# Fitting a nanobody to the helical surface of YhbY

How do you grip a surface that mixes small nonpolar side chains, exposed backbone and charged groups? Covering its greasy parts releases water, but covering its polar parts costs energy unless they get new partners. That is the problem posed by this site on YhbY, a ribosome assembly RNA-binding protein from a Bacillota bacterium.

Target sequence: MLSSKARSYLRMMGNELEPVVYIGREGVSEAIISQADGVLETRELVKVRLLPDKGLTARAIAEILAGATGADIVQVVGNNFLLFRASVKKPRIELPAD

Starting nanobody, 120 residues long: DVQLVESGGGLVQAGGSLGLSCAASGTISNTDFLGWYRQAPGKQREMVATSLSTDRMIYADSAKGRFTISRDNAKNTVYLQMNSLKPEDTAVYYCNYIRPRSRPKKRFYWGQGTQVTVSS

Backbone model:
């Protein structure tokens, strides 16, 4: 699990990111999990946007997608959430020590 | 591989209730995700409810207050109790299983589906 310090560091990095995964009313599908998994491996810190839909909350979707991909939820703000998962092949984001 | 078998579907009058069950072929961890999706003719499959653990559940707005997801890990079974059914709940209901924290492996499994028809 991310420490408070690591989470804060990642939030700061994520402020300038654009969403690269979009989730519609279907919610978390196999295709979305595969897309997120690939992007998390290449980028480690990924912003996801939940398209406006009355049936789903960003927190709910973030919990499912993070669990399915083995990522940590860094932040949930409005319809966006930020996921972090260290790359297996090429780690590049160095988290601050506790 | 995990196999999922849904049961309990059928025809019910509007306002009625129906309970669905889904048996999984393998052992279910307390932290595995078990859920229900549905697909009406001509529409995309949509989430109805997902159990993240034995005591943490997420519901779509269309299901809140009417549907209850539950699980019995000893029986490798997830349930969906549907109350106050409406014609728009008519769909094939699919059980799904998500193995969290699995890396580059199949993590998302579907059952075959069970038809729920709500007559007016």
């Amino acid at each position: 699990m991310l420490s408070s310090k690591a989470r804060s560091y990642l939030r700061m990095m994520g402020n300038e990111l654009e969403p690269v995964v979009y989730i519609g009313r279907e919610g978390v599908s196999e295709a979305i999990i595969s897309q997120a998994d690939g992007v998390l491996e290449t980028r480690e810190l990924v912003k996801v946007r939940l398209l406006p839909d009355k049936g789903l909350t960003a927190r709910a979707i973030a919990e499912i997608l993070a669990g399915a991909t083995g990522a940590d939820i860094v932040q949930v703000v409005g319809n966006n959430f930020l996921l972090f998962r260290a790359s297996v092949k090429k780690p590049r984001i160095e988290l601050p020590a506790d | 591989d995990v196999q999922l078998v849904e049961s309990g579907g059928g025809l019910v009058q509007a306002g009625g209730s129906l309970g669905l069950s889904c048996a999984a072929s393998g052992t279910i961890s307390n932290t595995d995700f078990l859920g229900w999706y549905r697909q009406a003719p001509g529409k995309q499959r949509e989430m109805v409810a997902t159990s993240l653990s034995t005591d943490r559940m997420i519901y779509a707005d269309s299901a809140k207050g009417r549907f209850t997801i539950s699980r019995d890990n000893a029986k490798n079974t997830v349930y969906l109790q549907m109350n106050s059914l409406k014609p728009e709940d008519t769909a094939v209901y699919y059980c799904n299983y998500i193995r969290p924290r699995s890396r580059p492996k199949k993590r998302f499994y579907w059952g075959q589906g069970t038809q729920v028809t709500v007559s007016s």

Residues are numbered sequentially along each chain, without an antibody numbering scheme. Every structure here is a model, and every outcome a prediction drawn from it, with nothing measured. At each step, a script edits the parent sequence, meaning the best design so far, and the result is compared with that parent.

## CDR3 and the target's helices

The first step pairs P100I with R103H, both in the binder's CDR3 loop, and the modelled interface is about as good as before. Isoleucine rests against target G67 and A68, which proline only grazes. Histidine removes a positive charge from beside target R85 but finds no lasting partner. These plausible changes bring no net gain, and neither is kept.

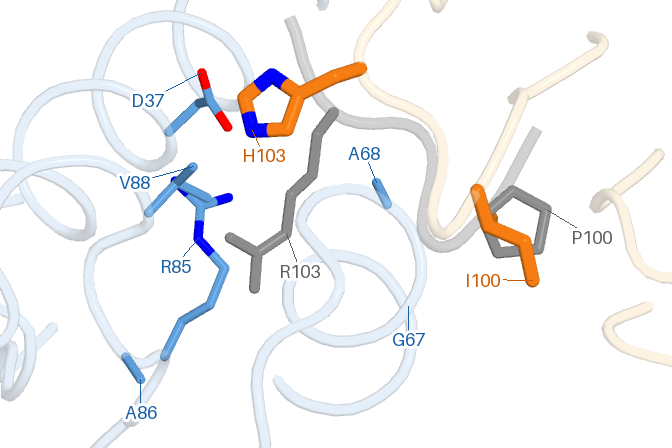
P100I and R103H near target G67, A68 and R85, with old side chains in gray, new ones in orange and target residues in blue. These views use one predicted model apiece and draw its polar contacts as dashes; the text goes by what most predictions agree on, which may be fewer bonds.

K106F, farther along CDR3, is computed to be favorable. The lysine has no stable contact with the target, whereas phenylalanine lies against target I33. The likely benefit is that a flexible, charged side chain gives way to a ring that can cover a hydrophobic spot on the helix. F106 joins the parent sequence.

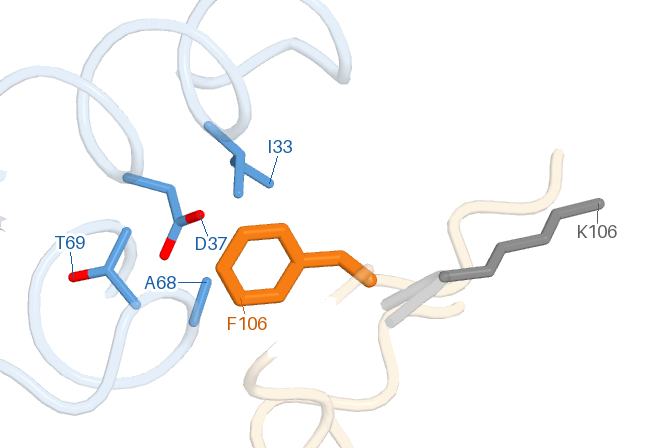
K106F with target I33, D37, A68 and T69.

## CDR2 and the helix around target I64

Combining L52K in CDR2 with P100Y in CDR3 gives a design that underperforms in silico. Binder L52 sits against target I64, and lysine gives that up for a glancing touch on target G67. Tyrosine spreads across target A68, T69 and G70. Lost hydrophobic contact or an awkwardly large ring could each be responsible, and both edits are dropped.

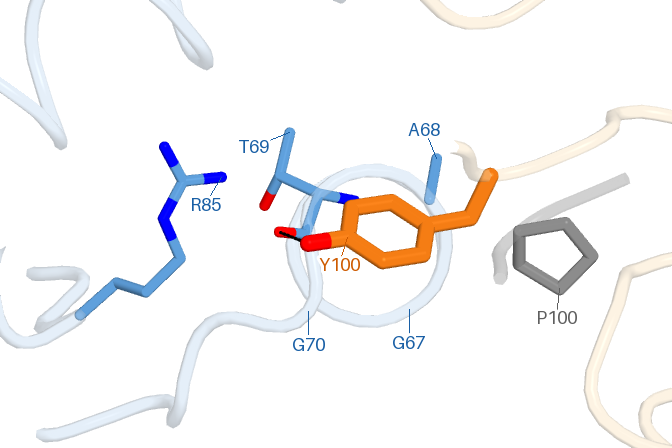
P100Y beside target G67, A68, T69 and G70.

With I58L in CDR2 and P100G in CDR3, the modelled interface deteriorates. Leucine keeps the contact with target A60 but shifts from target E63 to I64. Glycine, like proline, only brushes target G67 and A68, while binder R101 gains a backbone hydrogen bond to that G67. A floppier loop may outweigh the new bond, though leucine's different shape could also matter. The parent sequence stands.

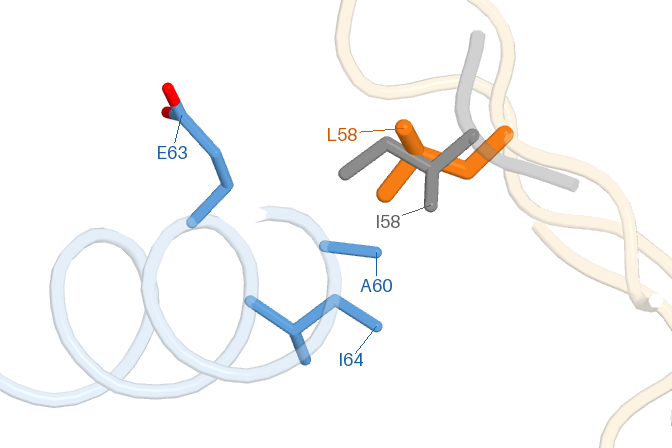
I58L with target A60, E63 and I64.

On its own, I58F is computed to be roughly neutral. The ring meets the same target residues as isoleucine, A60 and E63, and the binder's own A60 picks up a contact with target G55. There seems to be room for a larger hydrophobic side chain but little reward for it, so I58 stays.

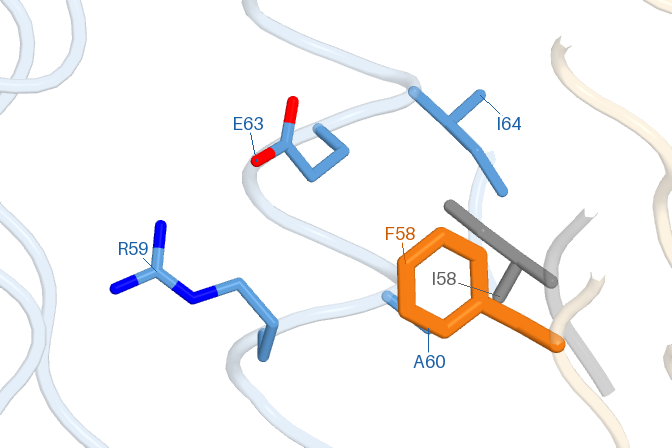
I58F next to target R59, A60, E63 and I64.

The next step, L52F, performs on a par with the parent sequence in silico. Where leucine touches target I64, phenylalanine leans on target E63, and binder R101 gains contact with target D37. An aromatic ring appears to be tolerated in this part of CDR2, but the edit is not carried forward.

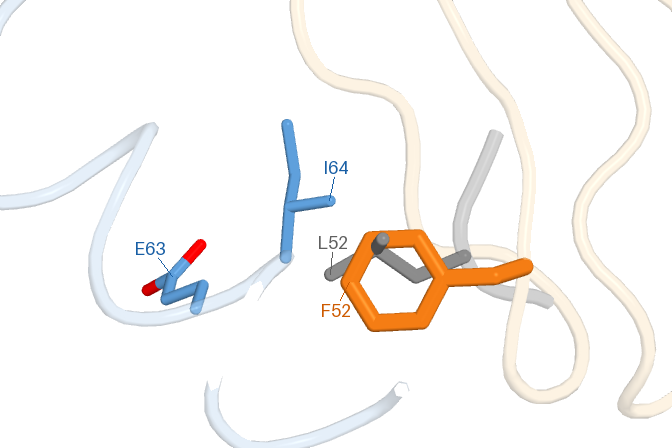
L52F alongside target E63 and I64.

## CDR1 and its neighboring loops

F33M in CDR1 and P104S in CDR3 together outperform the parent sequence in silico. Methionine covers target I64 and G67, as phenylalanine does, and position 104 has no persistent target contact in either form. Elsewhere, binder I98 comes to rest on target A68, while binder Y37 loses a hydrogen bond to the backbone of target V28. The pliable methionine may let the surfaces settle together differently, but its effect cannot be separated from the serine's. Both edits are kept.

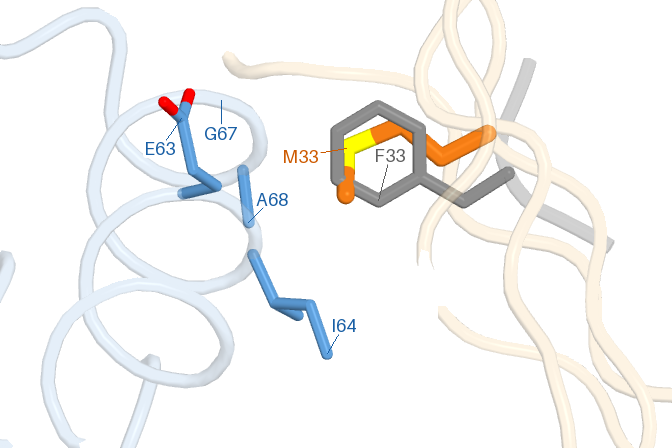
F33M with target E63, I64, G67 and A68.

When R56P in CDR2 is joined by F108L in CDR3, the modelled interface deteriorates sharply. Proline removes the salt bridge from binder R56 to target E63, and binder L52 loses its hold on target I64. Meanwhile, leucine at 108 reaches only target E30, where the ring spans target S29, E30 and I33. Contacts suffer on both helices at once, which probably explains the size of the drop. Both edits are discarded.

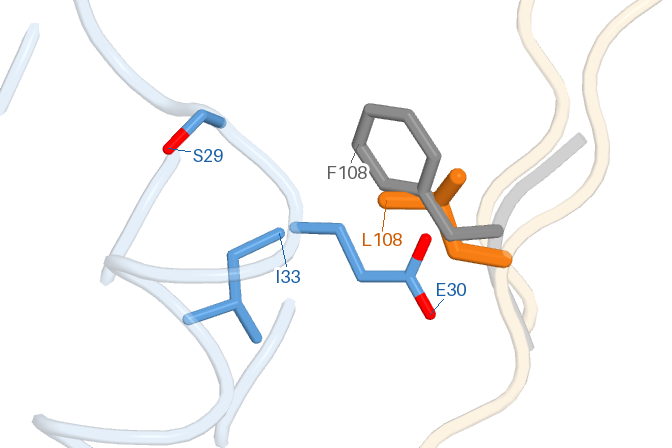
F108L near target S29, E30 and I33.

T31R, in CDR1, makes no appreciable difference in silico. Neither threonine nor arginine engages the target consistently, so the added charge seems to find no partner despite the site's acidic residues. The parent sequence keeps T31.

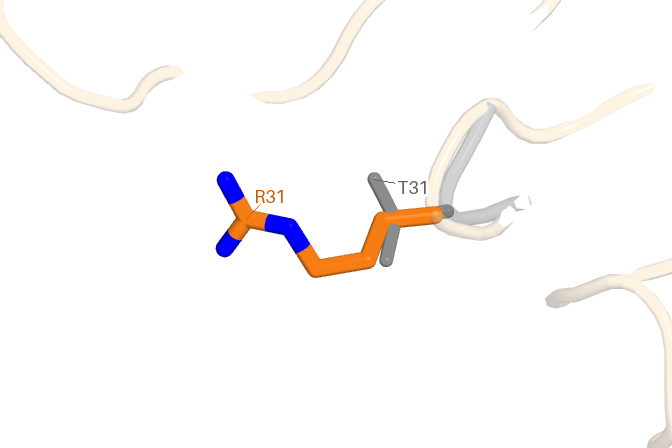
T31R, with no target residue near enough to draw.

The pairing of M33I in CDR1 with R99K in CDR3 is computed to be favorable. Binder residue 33 shifts its contacts from target I64 and G67 to G67 and A68, toward the end of the helix. Neither arginine nor lysine at 99 holds on to the target. A stiffer, branched side chain may suit the shallow surface made by glycine and alanine, although an indirect contribution from K99 is possible. Both enter the parent sequence.

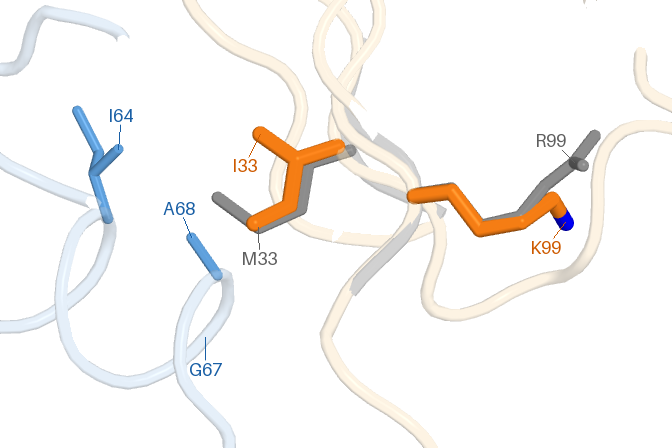
M33I and R99K, shown with target I64, G67 and A68.

A design carrying I33V in CDR1 and I58T in CDR2 underperforms by a wide margin in silico. Valine retains target G67 but no longer reaches A68. Binder I58, which in this parent lies on target A60 and I64, becomes a polar threonine that only skims target A60 and E63. Binder P100 also loses target A68, though binder R101 gains packing against target D37. Trimming two hydrophobic side chains plausibly leaves the helix poorly covered, and both isoleucines stay.

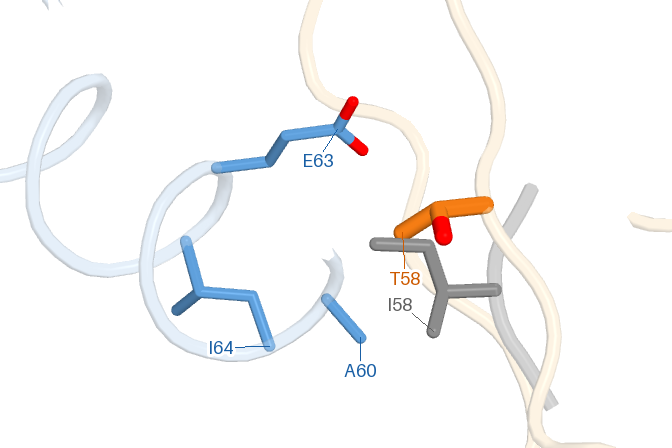
I58T beside target A60, E63 and I64.

## CDR3 and the region around target D37 and A68

S102T leaves the modelled interface essentially unchanged. This CDR3 position makes no sustained contact with the target as either serine or threonine, so the extra methyl group apparently has nothing to cover. The edit is set aside.

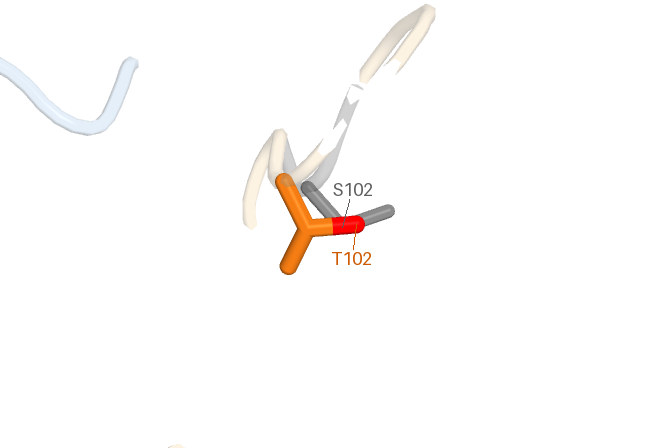
S102T, with no target residue within drawing range.

One position earlier, R101L is computed to be unfavorable. In the parent sequence, this arginine forms a salt bridge with target D37 and a backbone hydrogen bond with target A68. It also lies against target T69 and R85, despite the latter's like charge. Leucine keeps none of this, and the binder shifts. Its framework residue D61 lets go of target G55 and its P100 leaves target A68, while binder Q44 and R103 meet target R25 and V88, respectively. R101 appears to help set the whole pose, and it is retained.

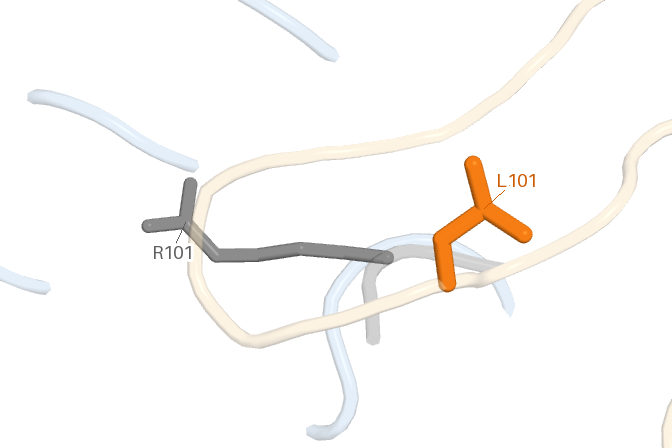
R101L, with the old binder laid onto the new pose and no target residue close enough to show.

The following step combines T50D in CDR2 with R101K, and the modelled interface deteriorates. Lysine preserves arginine's interactions, including the salt bridge to target D37 and the backbone bond to target A68. Aspartate, like threonine, sits against target I64. Suspicion therefore falls on placing a negative charge against a hydrophobic side chain, where it would be poorly hydrated, but the pairing cannot clear the lysine. Neither edit is adopted.

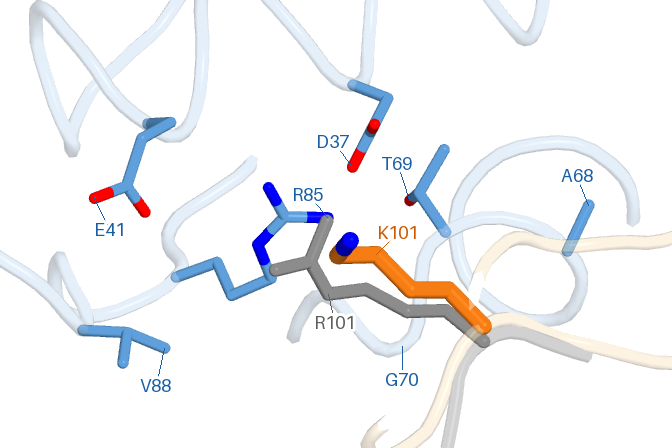
R101K among target D37, E41, A68, T69 and R85.

K105P, in CDR3, outperforms the parent sequence in silico. Neither residue has a steady partner on the target, and the one contact gained is binder R101 pressing against target D37, so the contacts explain little. Proline restricts the backbone and might steady a useful loop shape, or the loss of a positive charge might help in this strongly basic loop. P105 is carried forward.

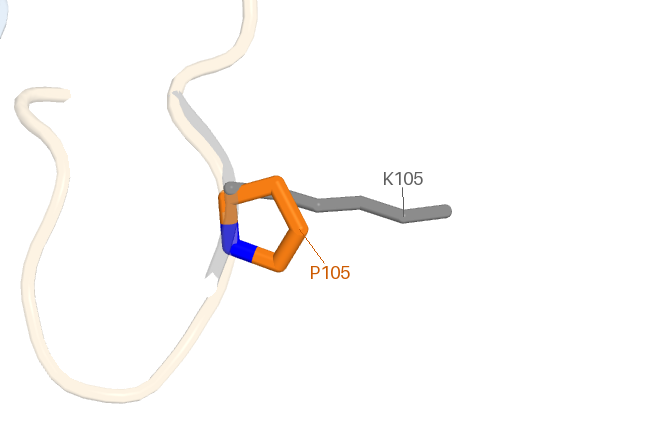
K105P, with no target residue close enough to appear.

Together, T31S in CDR1 and R103S in CDR3 are computed to be about neutral. Both positions lack stable target contacts before and after. Binder R101 loses its close packing against target D37 at no evident cost, which cautions against crediting that contact for the previous step. The parent sequence is unchanged.

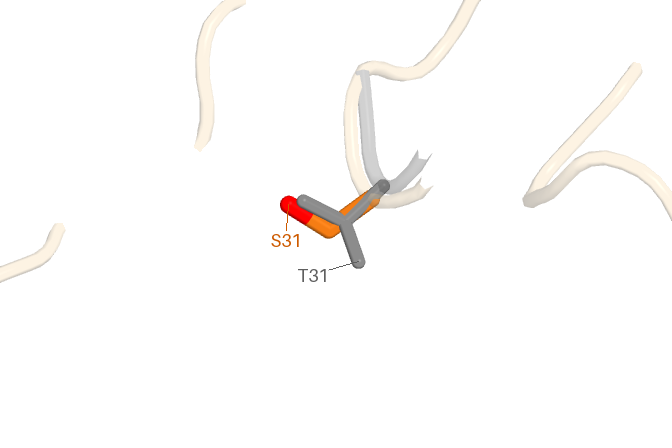
T31S, with no target residue nearby to draw.

With the single CDR3 edit P100S, the modelled interface deteriorates severely. Proline rests on target A68 in this parent, and serine exchanges that contact for a hydrogen bond to the backbone of target G67. Such a bond may gain little over one to water, while nonpolar contact and backbone restraint are both lost. The earlier paired steps fit a preference for moderate nonpolar bulk here: the design with isoleucine holds level, and those with glycine or tyrosine fall behind. P100 stays.

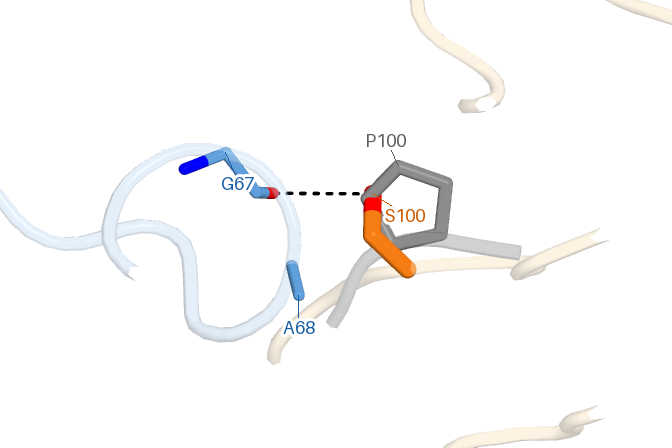
P100S next to target G67 and A68.

## The whole interface

The best design carries F33I, R99K, P104S, K105P and K106F. It far outperforms the starting nanobody in silico, and its interface is predicted with confidence.

Its sequence: DVQLVESGGGLVQAGGSLGLSCAASGTISNTDILGWYRQAPGKQREMVATSLSTDRMIYADSAKGRFTISRDNAKNTVYLQMNSLKPEDTAVYYCNYIKPRSRSPFRFYWGQGTQVTVSS

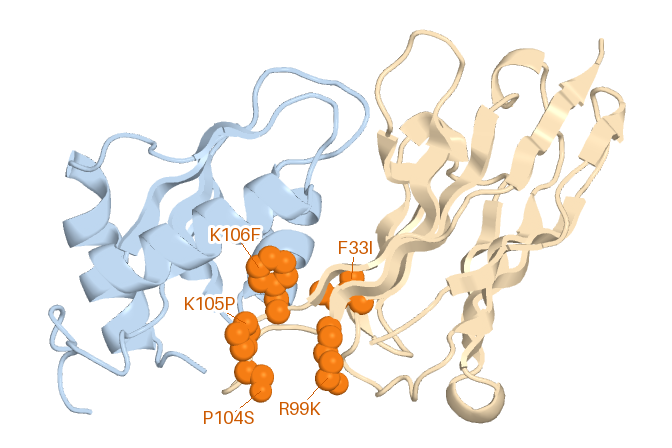
The whole final complex, with the target in pale blue, the binder in pale orange and side chains that differ from the start as orange spheres.

## What this surface wants from a binder

The predictions favor a close, largely nonpolar cover over the target helix running through A60, I64, G67 and A68. Binder I33, T50, L52, I58, I98 and P100 supply it, with isoleucine at 33 and proline at 100 in the best design. Aromatic rings at 52 and 58 are tolerated but add nothing. Rings are favored on the other helix, where binder F106 and F108 cover target I33 and its neighbors.

Around these patches, the models favor specific polar partners. Binder R56 pairs with target E63, and binder R101 pairs with target D37 while bonding to the backbone of target A68. The framework contributes too, with binder M47 on target L56 and the backbone of binder D61 bonded to target G55. Away from the contacts, proline is favored at binder position 105, while the edits tried at 31, 102 and 103 change little.

The clearest things to avoid are serine at binder position 100 and leucine at 101, each unfavorable by itself. With less certainty, because the edits come in pairs, the predictions also argue against charges at 50 or 52, smaller side chains at 33, 58 or 108, proline at 56, and glycine or tyrosine at 100.